Target, a cohesin domain-containing protein from Chloroflexota: MQGTHFTVSYHTAGNLAANHSFIFKVPFDCQLIGVSAAASNASSGILDVGYTGALEAYVLNMDVGDSSVAAILDEPGDFVDDNFPHIAALTNIICTLDYDGAGGTAASDFTLVLTFTEG

Starting minibinder: MSEERLERFEKYKEEQEELLEEFEEEYKEEVKDAIEETKDSDDDEAEAAIKDYEQFKENQRENQDEIFEEIEKRFRES

This is the structural model for those sequences.
């Protein structure tokens, strides 16, 4: 690829007490080629990534990592449909964190990084 | 950056601002509904929900600033 990458990051400090969402638009046609997620603790948090109307379209049930081992998706097979998703410009990307995995250990100090390549 | 590309970047920022405002309003309504459903609950649960909403807003806005800086670089280089 042309090596034109951009990243979007999200961080929320402290012990989470509810599910969390993060939304943003992509400004260009792009592909999602990387997702890195971590919490400061060993948590049961689970992340989905998608778009308005399809919240799991790109990433389904990614376990978040912890401060010593971040969870990383960086191969086509890590994504829904076994491909780096192609995303049209101005798509509303929605990331949804199930903060405790439905009754598990709640995440703390959550960090998320998404890596895109233009095109 | 060409004048056309600058206009596209400014429009993108405006649309992103509008998206966040809508998203924050939806979350605020969910918080209000949760507080109402806590009929017998004391002030501690309601206070926690309000704090979560304020933290959500703060986090979205702080992260948006970083997004704008990164995206501006893309618009300037292309």
């Amino acid at each position: 690829m042309q090596g034109t990458h951009f990243t979007v990051s999200y961080h929320t400090a402290g012990n989470l007490a509810a599910n969390h969402s993060f939304i943003f638009k992509v400004p260009f046609d792009c592909q999602l080629i990387g997702v890195s997620a971590a919490a400061s603790n060993a948590s049961s948090g689970i992340l989905d990534v998608g778009y308005t109307g399809a919240l799991e379209a790109y990433v389904l049930n990614m376990d978040v990592g912890d401060s010593s081992v971040a969870a990383i998706l960086d191969e086509p097979g890590d994504f829904v449909d076994d491909n780096f998703p192609h995303i049209a410009a101005l798509t509303n990307i929605i990331c949804t964190l199930d903060y405790d995995g439905a009754g598990g250990t709640a995440a703390s100090d959550f960090t998320l990084v998404l890596t895109f390549t233009e095109g | 950056m060409s004048e056309e590309r600058l206009e596209r970047f400014e429009k993108y920022k405006e649309e992103q601002e509008e998206l966040l405002e809508e998203f924050e309003e939806e979350y605020k309504e969910e918080v209000k509904d949760a507080i109402e459903e806590t009929k017998d609950s004391d002030d501690d649960e309601a206070e926690a929900a309000i704090k979560d909403y304020e933290q959500f807003k703060e986090n979205q806005r702080e992260n948006q600033d970083e997004i704008f800086e990164e995206i501006e670089k893309r618009f300037r280089e292309s």

Nothing was tested in the laboratory, so all structures and effects on binding here are model predictions.

## Mutant 1: I67N

I67N, in the binder's second helix, raised predicted affinity. The isoleucine had lain against target V8, F22 and F24. Asparagine kept only V8 of these but hydrogen-bonded to both the backbone and side chain of target S9. Binder N63 traded target F22 for a hydrogen bond to the H11 backbone, while binder E70 lost its bond to the target T7 backbone and binder I71 left target F6. Satisfying the strand's polar groups apparently outweighed the lost hydrophobic contact, and N67 was carried forward.

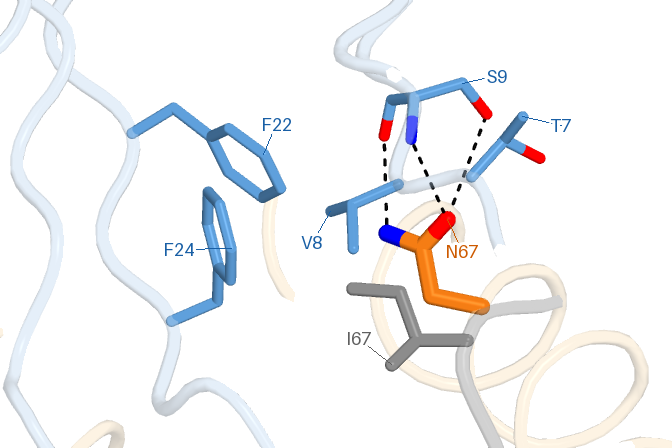
I67N beside target V8, S9, F22 and F24, with the old side chain gray, the new one orange and target residues blue. Throughout, dashed lines are the polar contacts of just the one model drawn; some don't hold up in repeat predictions, and the text doesn't count them.

## Mutant 2: F23L

F23L, in the first helix, was expected to be a weaker binder than the best design so far. Phenylalanine had spanned target S21 and I23, whereas leucine reached only I23, perhaps covering the strand less well. Farther away, binder R74 lost its salt bridge to target E118.

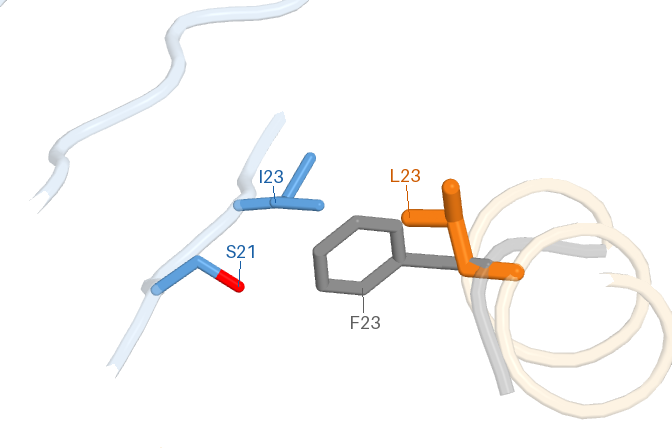
F23L with target S21 and I23.

## Mutant 3: E15K

With E15K in the first helix, predicted affinity rose. Glutamate had rested against target K25, and lysine kept that contact while extending to target L90. Since the change put like charges together, the benefit may have come from lysine's long aliphatic portion meeting the leucine. K15 joined N67 in the best design so far.

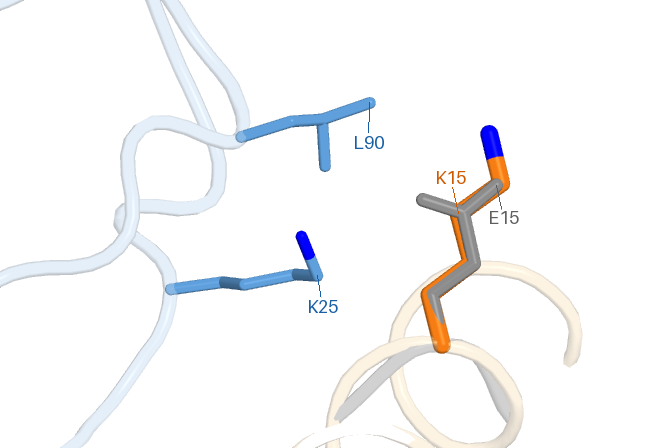
E15K next to target K25 and L90.

## Mutant 4: F75R

Predicted affinity fell steeply with F75R, near the end of the second helix. The ring had covered P27 and F28 in a target loop. Arginine kept F28 and formed a salt bridge with target E118, but gave up P27. Binder R74 also left F28, while binder Q60 gained target F22. The new charge pair seemed a poor exchange for aromatic cover over a hydrophobic loop.

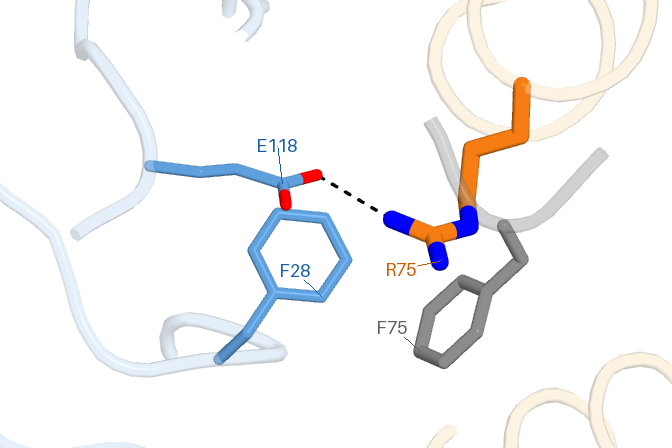
F75R with target F28 and E118, the old binder superimposed on the new pose.

## Mutant 5: R8Y and L19N

The first-helix pair R8Y and L19N gave a weaker predicted binder. Where R8 had grazed target F28, tyrosine hydrogen-bonded to the target P27 backbone. L19 had nestled among target I23, F24, K25 and N92; asparagine kept K25 and bonded to N92 but lost the hydrophobic pair. Binder K15 also left target K25, and binder R74 left target F28. Lost nonpolar contact was a plausible cause, though the two substitutions could not be separated.

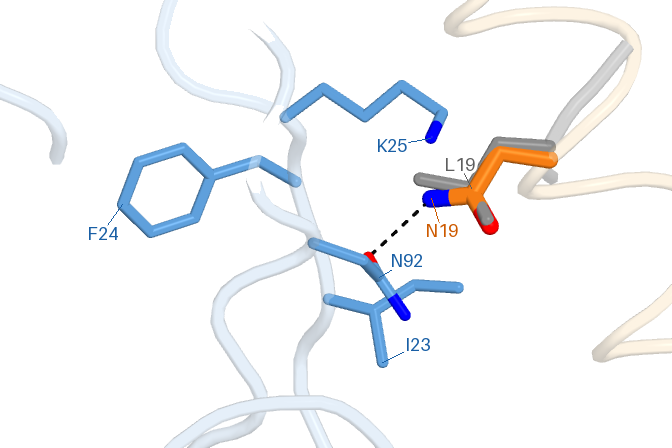
L19N among target I23, F24, K25 and N92.

## Mutant 6: N63G and E70V

Combining N63G and E70V in the second helix lowered predicted affinity sharply. N63 had lain against target Y10 and bonded to the H11 backbone, while glycine merely brushed target S9. Position 70 stayed marginal to target F6 and T7, and binder Q60 gained target F22. Glycine removed contacts and tends to destabilize helices, making it the likelier culprit, although it was not tried alone.

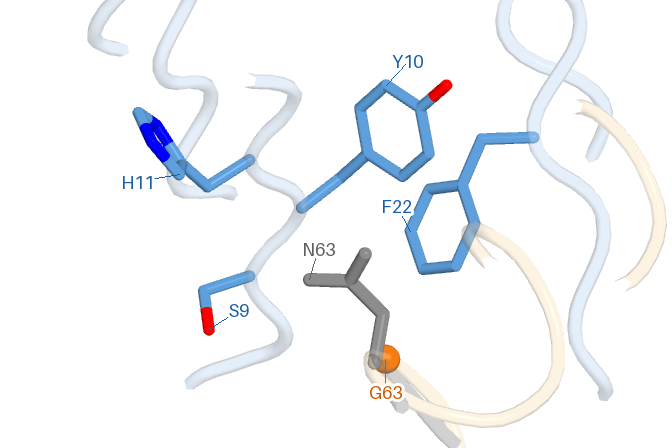
N63G near target S9, Y10, H11 and F22.

## Mutant 7: R8W

R8W alone was expected to weaken binding. In place of arginine's glancing contact with target F28, tryptophan bonded to the target P27 backbone and reached L90. Binder N59 also gained a hydrogen bond to target Y10. As in the mutant containing R8Y, however, binder R74 lost F28, suggesting that a large ring here disturbed contacts around the loop.

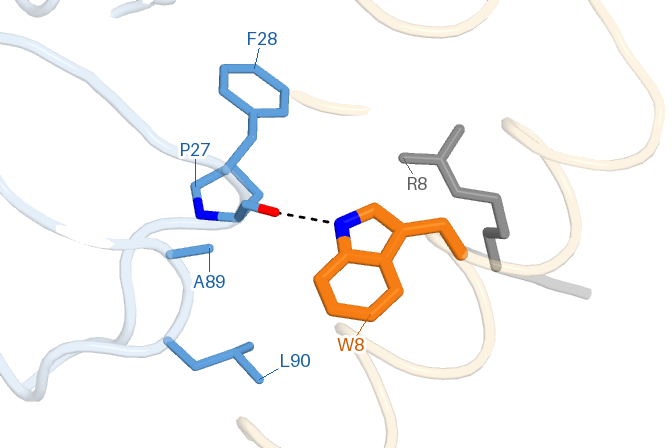
R8W with target P27, F28, A89 and L90.

## Mutant 8: N59S

Predicted affinity dropped with N59S in the second helix. Asparagine had hydrogen-bonded to target T12, and serine bonded to target Y10 instead. The shorter side chain may have been unable to reach T12, and its new bond apparently did not compensate.

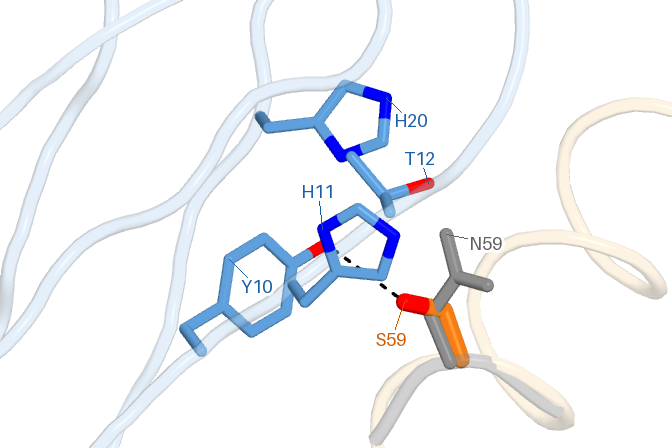
N59S beside target Y10, H11, T12 and H20.

## Mutant 9: L19P

L19P was expected to be a much weaker binder. Proline lost leucine's contacts with target I23, F24 and K25, retaining only N92. Binder Q16, F23 and Q60 picked up target K25, I94 and F22, respectively. Like asparagine, proline left the hydrophobic patch without its leucine, and lacking a backbone NH it probably strained the first helix too.

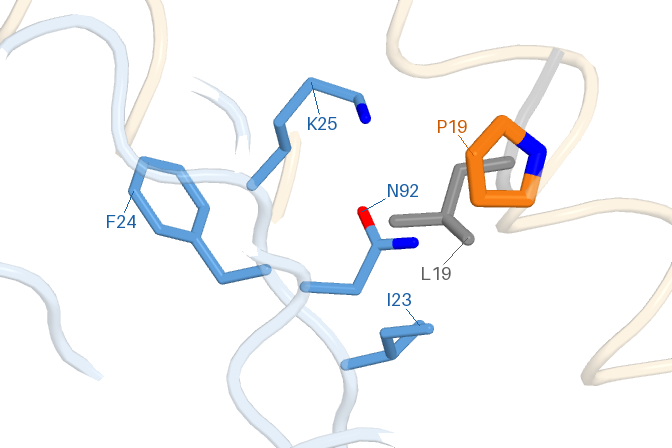
L19P facing target I23, F24, K25 and N92.

## Mutant 10: E70D and R74L

E70D with R74L, both in the second helix, caused a large fall in predicted affinity. Position 70 remained peripheral, with aspartate just brushing target T7. R74 had lain across target T4, F6 and F28 and formed a salt bridge with E118; leucine retained only the two phenylalanines. Losing arginine's reach and charge was the likelier explanation, though the pair was not separated.

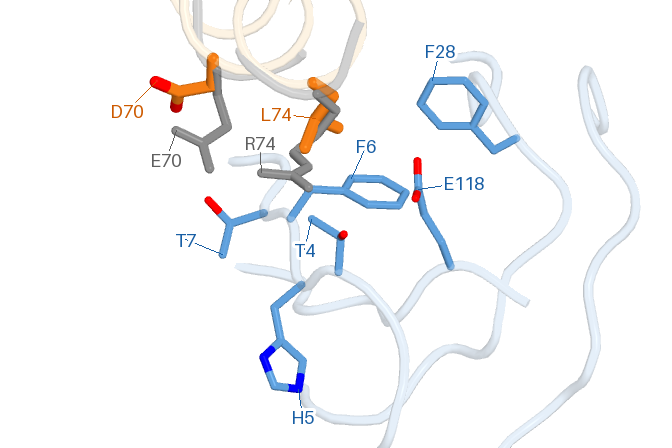
R74L and E70D with target T4, F6, T7, F28 and E118.

## Mutant 11: F56M

The second-helix substitution F56M reduced predicted affinity. Phenylalanine had only skimmed target S21, whereas methionine settled against target H20, and binder Q60 gained target F22. These added contacts did not explain the decline.

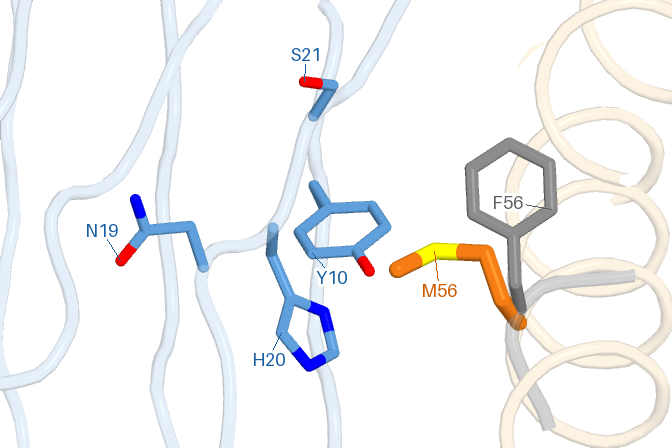
F56M near target Y10, N19, H20 and S21.

## Mutant 12: L20F and R74K

Together, L20F and R74K made a far weaker predicted binder. In the first helix, L20 had grazed target I23, and phenylalanine found no lasting partner. Lysine at 74 kept target F6 but lost T4, F28 and the E118 salt bridge. Elsewhere, binder Y12 gained target V26, binder N59 leaned on target T12, and binder Q60 bonded to target Y10. Positive charge alone seemed unable to replace arginine's flat guanidinium group, although L20F may have shared the blame.

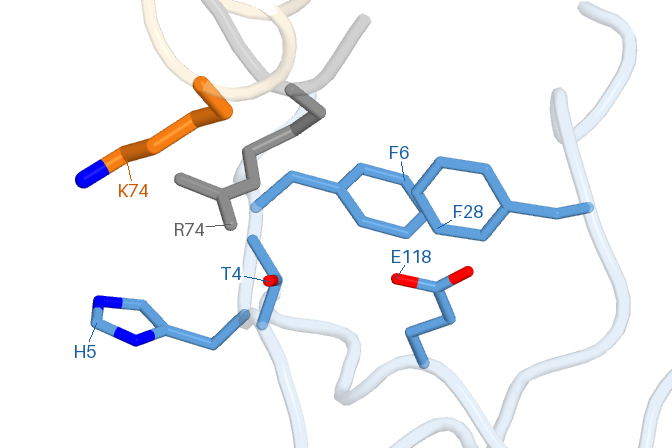
R74K with target T4, F6, F28 and E118.

## Mutant 13: I71T

Predicted affinity fell a long way with I71T in the second helix. Both residues touched target P27, so the contacts did not account for it. Threonine's smaller, more polar side chain may have covered the proline less effectively.

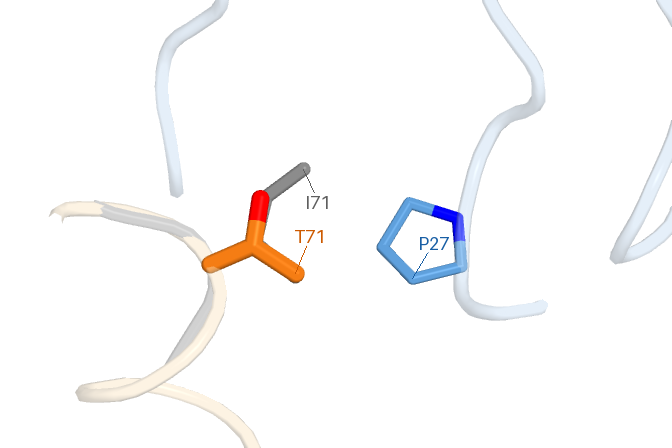
I71T against target P27.

## Mutant 14: N67F

N67F was expected to bind far more weakly. The model could not place this mutant reliably, leaving its contacts unknown. Phenylalanine could not reproduce asparagine's hydrogen bonds to target S9 and may have been too bulky beside target V8. That fitted the earlier preference for asparagine over isoleucine.

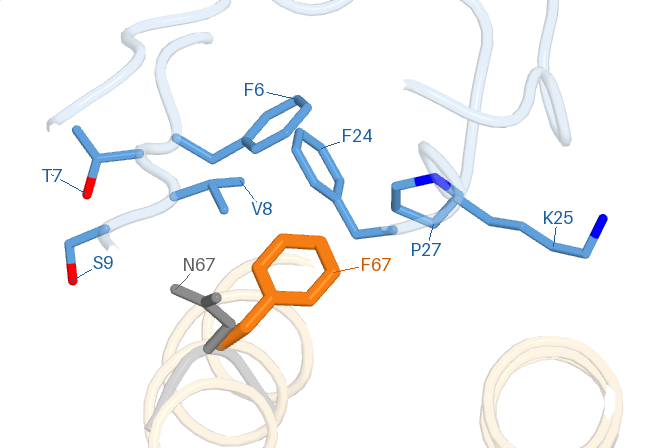
N67F near target V8, S9 and F24.

## Mutant 15: R8K and I71E

R8K with I71E sent predicted affinity sharply down. Binder R8 had grazed target F28 and binder I71 had rested on target P27, but the mutant had no trustworthy pose for comparison. A charge beside the nonpolar loop could have been costly, consistent with I71T, though an effect of R8K could not be excluded.

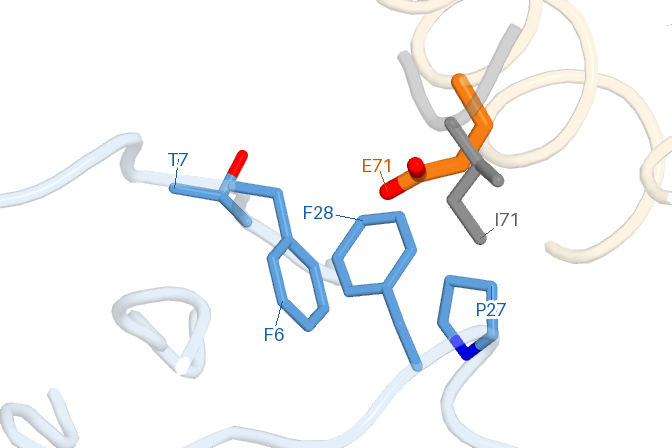
I71E near target F6, T7, P27 and F28.

## Mutant 16: Q16V and E70T

Q16V plus E70T was expected to be a weaker binder. In the first helix, glutamine had touched target F24 and bonded to the K25 backbone; valine offered only nonpolar contact with K25. T70 stayed marginal to target T7. Binder Q60 gained target F22, and binder Q64 bonded to the target I23 backbone. The lost glutamine bond may have mattered most, but neither substitution was isolated.

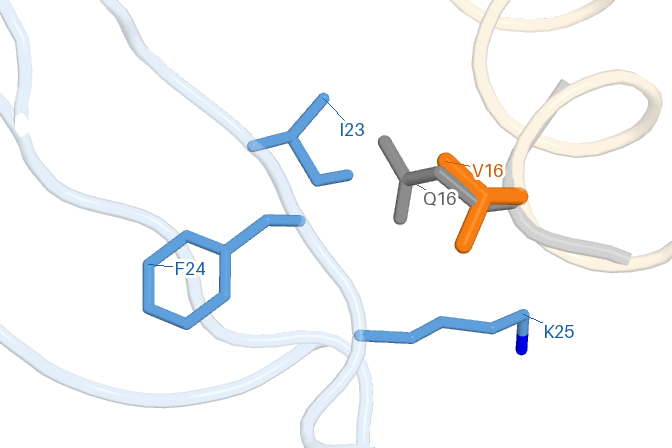
Q16V with target I23, F24 and K25.

## Mutant 17: Q60N and E70V

With Q60N and E70V in the second helix, predicted affinity rose. Q60 had bonded to the target S21 backbone; asparagine kept that bond, added one to the I23 backbone and lay against F22. V70 only brushed target T7. Binder Q16 also bonded to the target I23 backbone, binder F56 settled on target S21, and binder F23 exchanged target S21 for I94. The shorter amide may have fitted the strand better, but without single mutants neither substitution could take the credit. Both were kept.

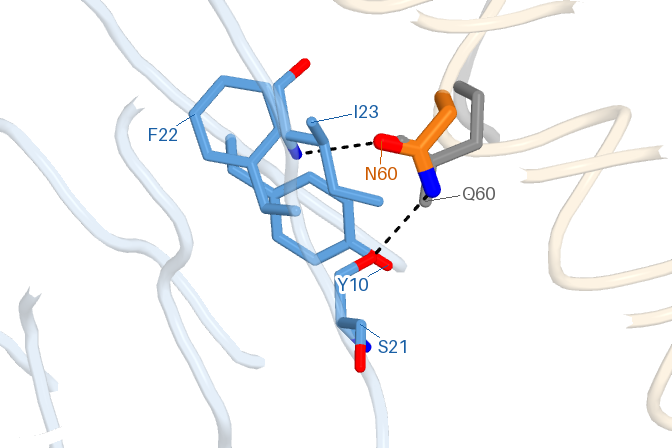
Q60N beside target Y10, S21, F22 and I23.

## The final design

The best design overall carried E15K, Q60N, N67 in place of I67, and E70V. It had a confidently modelled interface and was expected to be a much stronger binder than the start.

Final sequence: MSEERLERFEKYKEKQEELLEEFEEEYKEEVKDAIEETKDSDDDEAEAAIKDYEQFKENNRENQDENFEVIEKRFRES

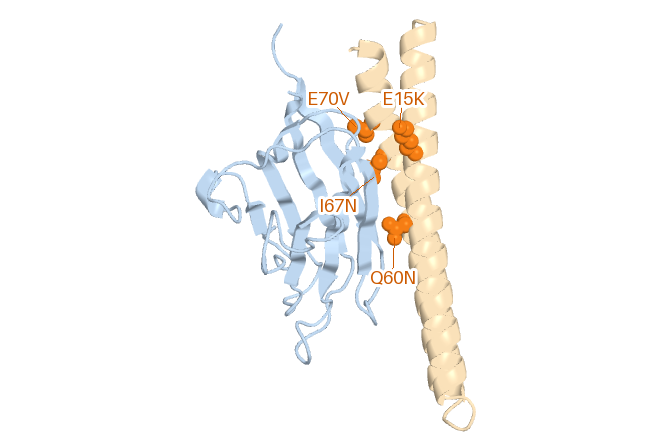
The final complex, with the target pale blue, the binder pale orange and side chains that differ from the start as orange spheres.

The predictions favored amide side chains along the target's strands: binder N67 at S9, N63 at the H11 backbone, N59 at Y10 and T12, and N60 and Q16 along the backbone from S21 to K25. Binder Y12 also bonded to the target K25 backbone, but was never varied.

Nonpolar cover was favored elsewhere, with binder L19 and F23 around target I23, and binder I71 and F75 over the target's P27–F28 loop. The predictions also preferred phenylalanine at binder position 56, lysine at 15 reaching target L90, and arginine at 74 linking target T4, F6, F28 and E118. Position 70 contributed little direct contact.

They argued against proline or glycine at the helical contact positions tried, large rings at 8 or 67, polar replacements at 19, 71 or 75, and replacing R74. New contacts often accompanied a fall in predicted affinity, so the predictions favored adding them only while these anchors stayed in place.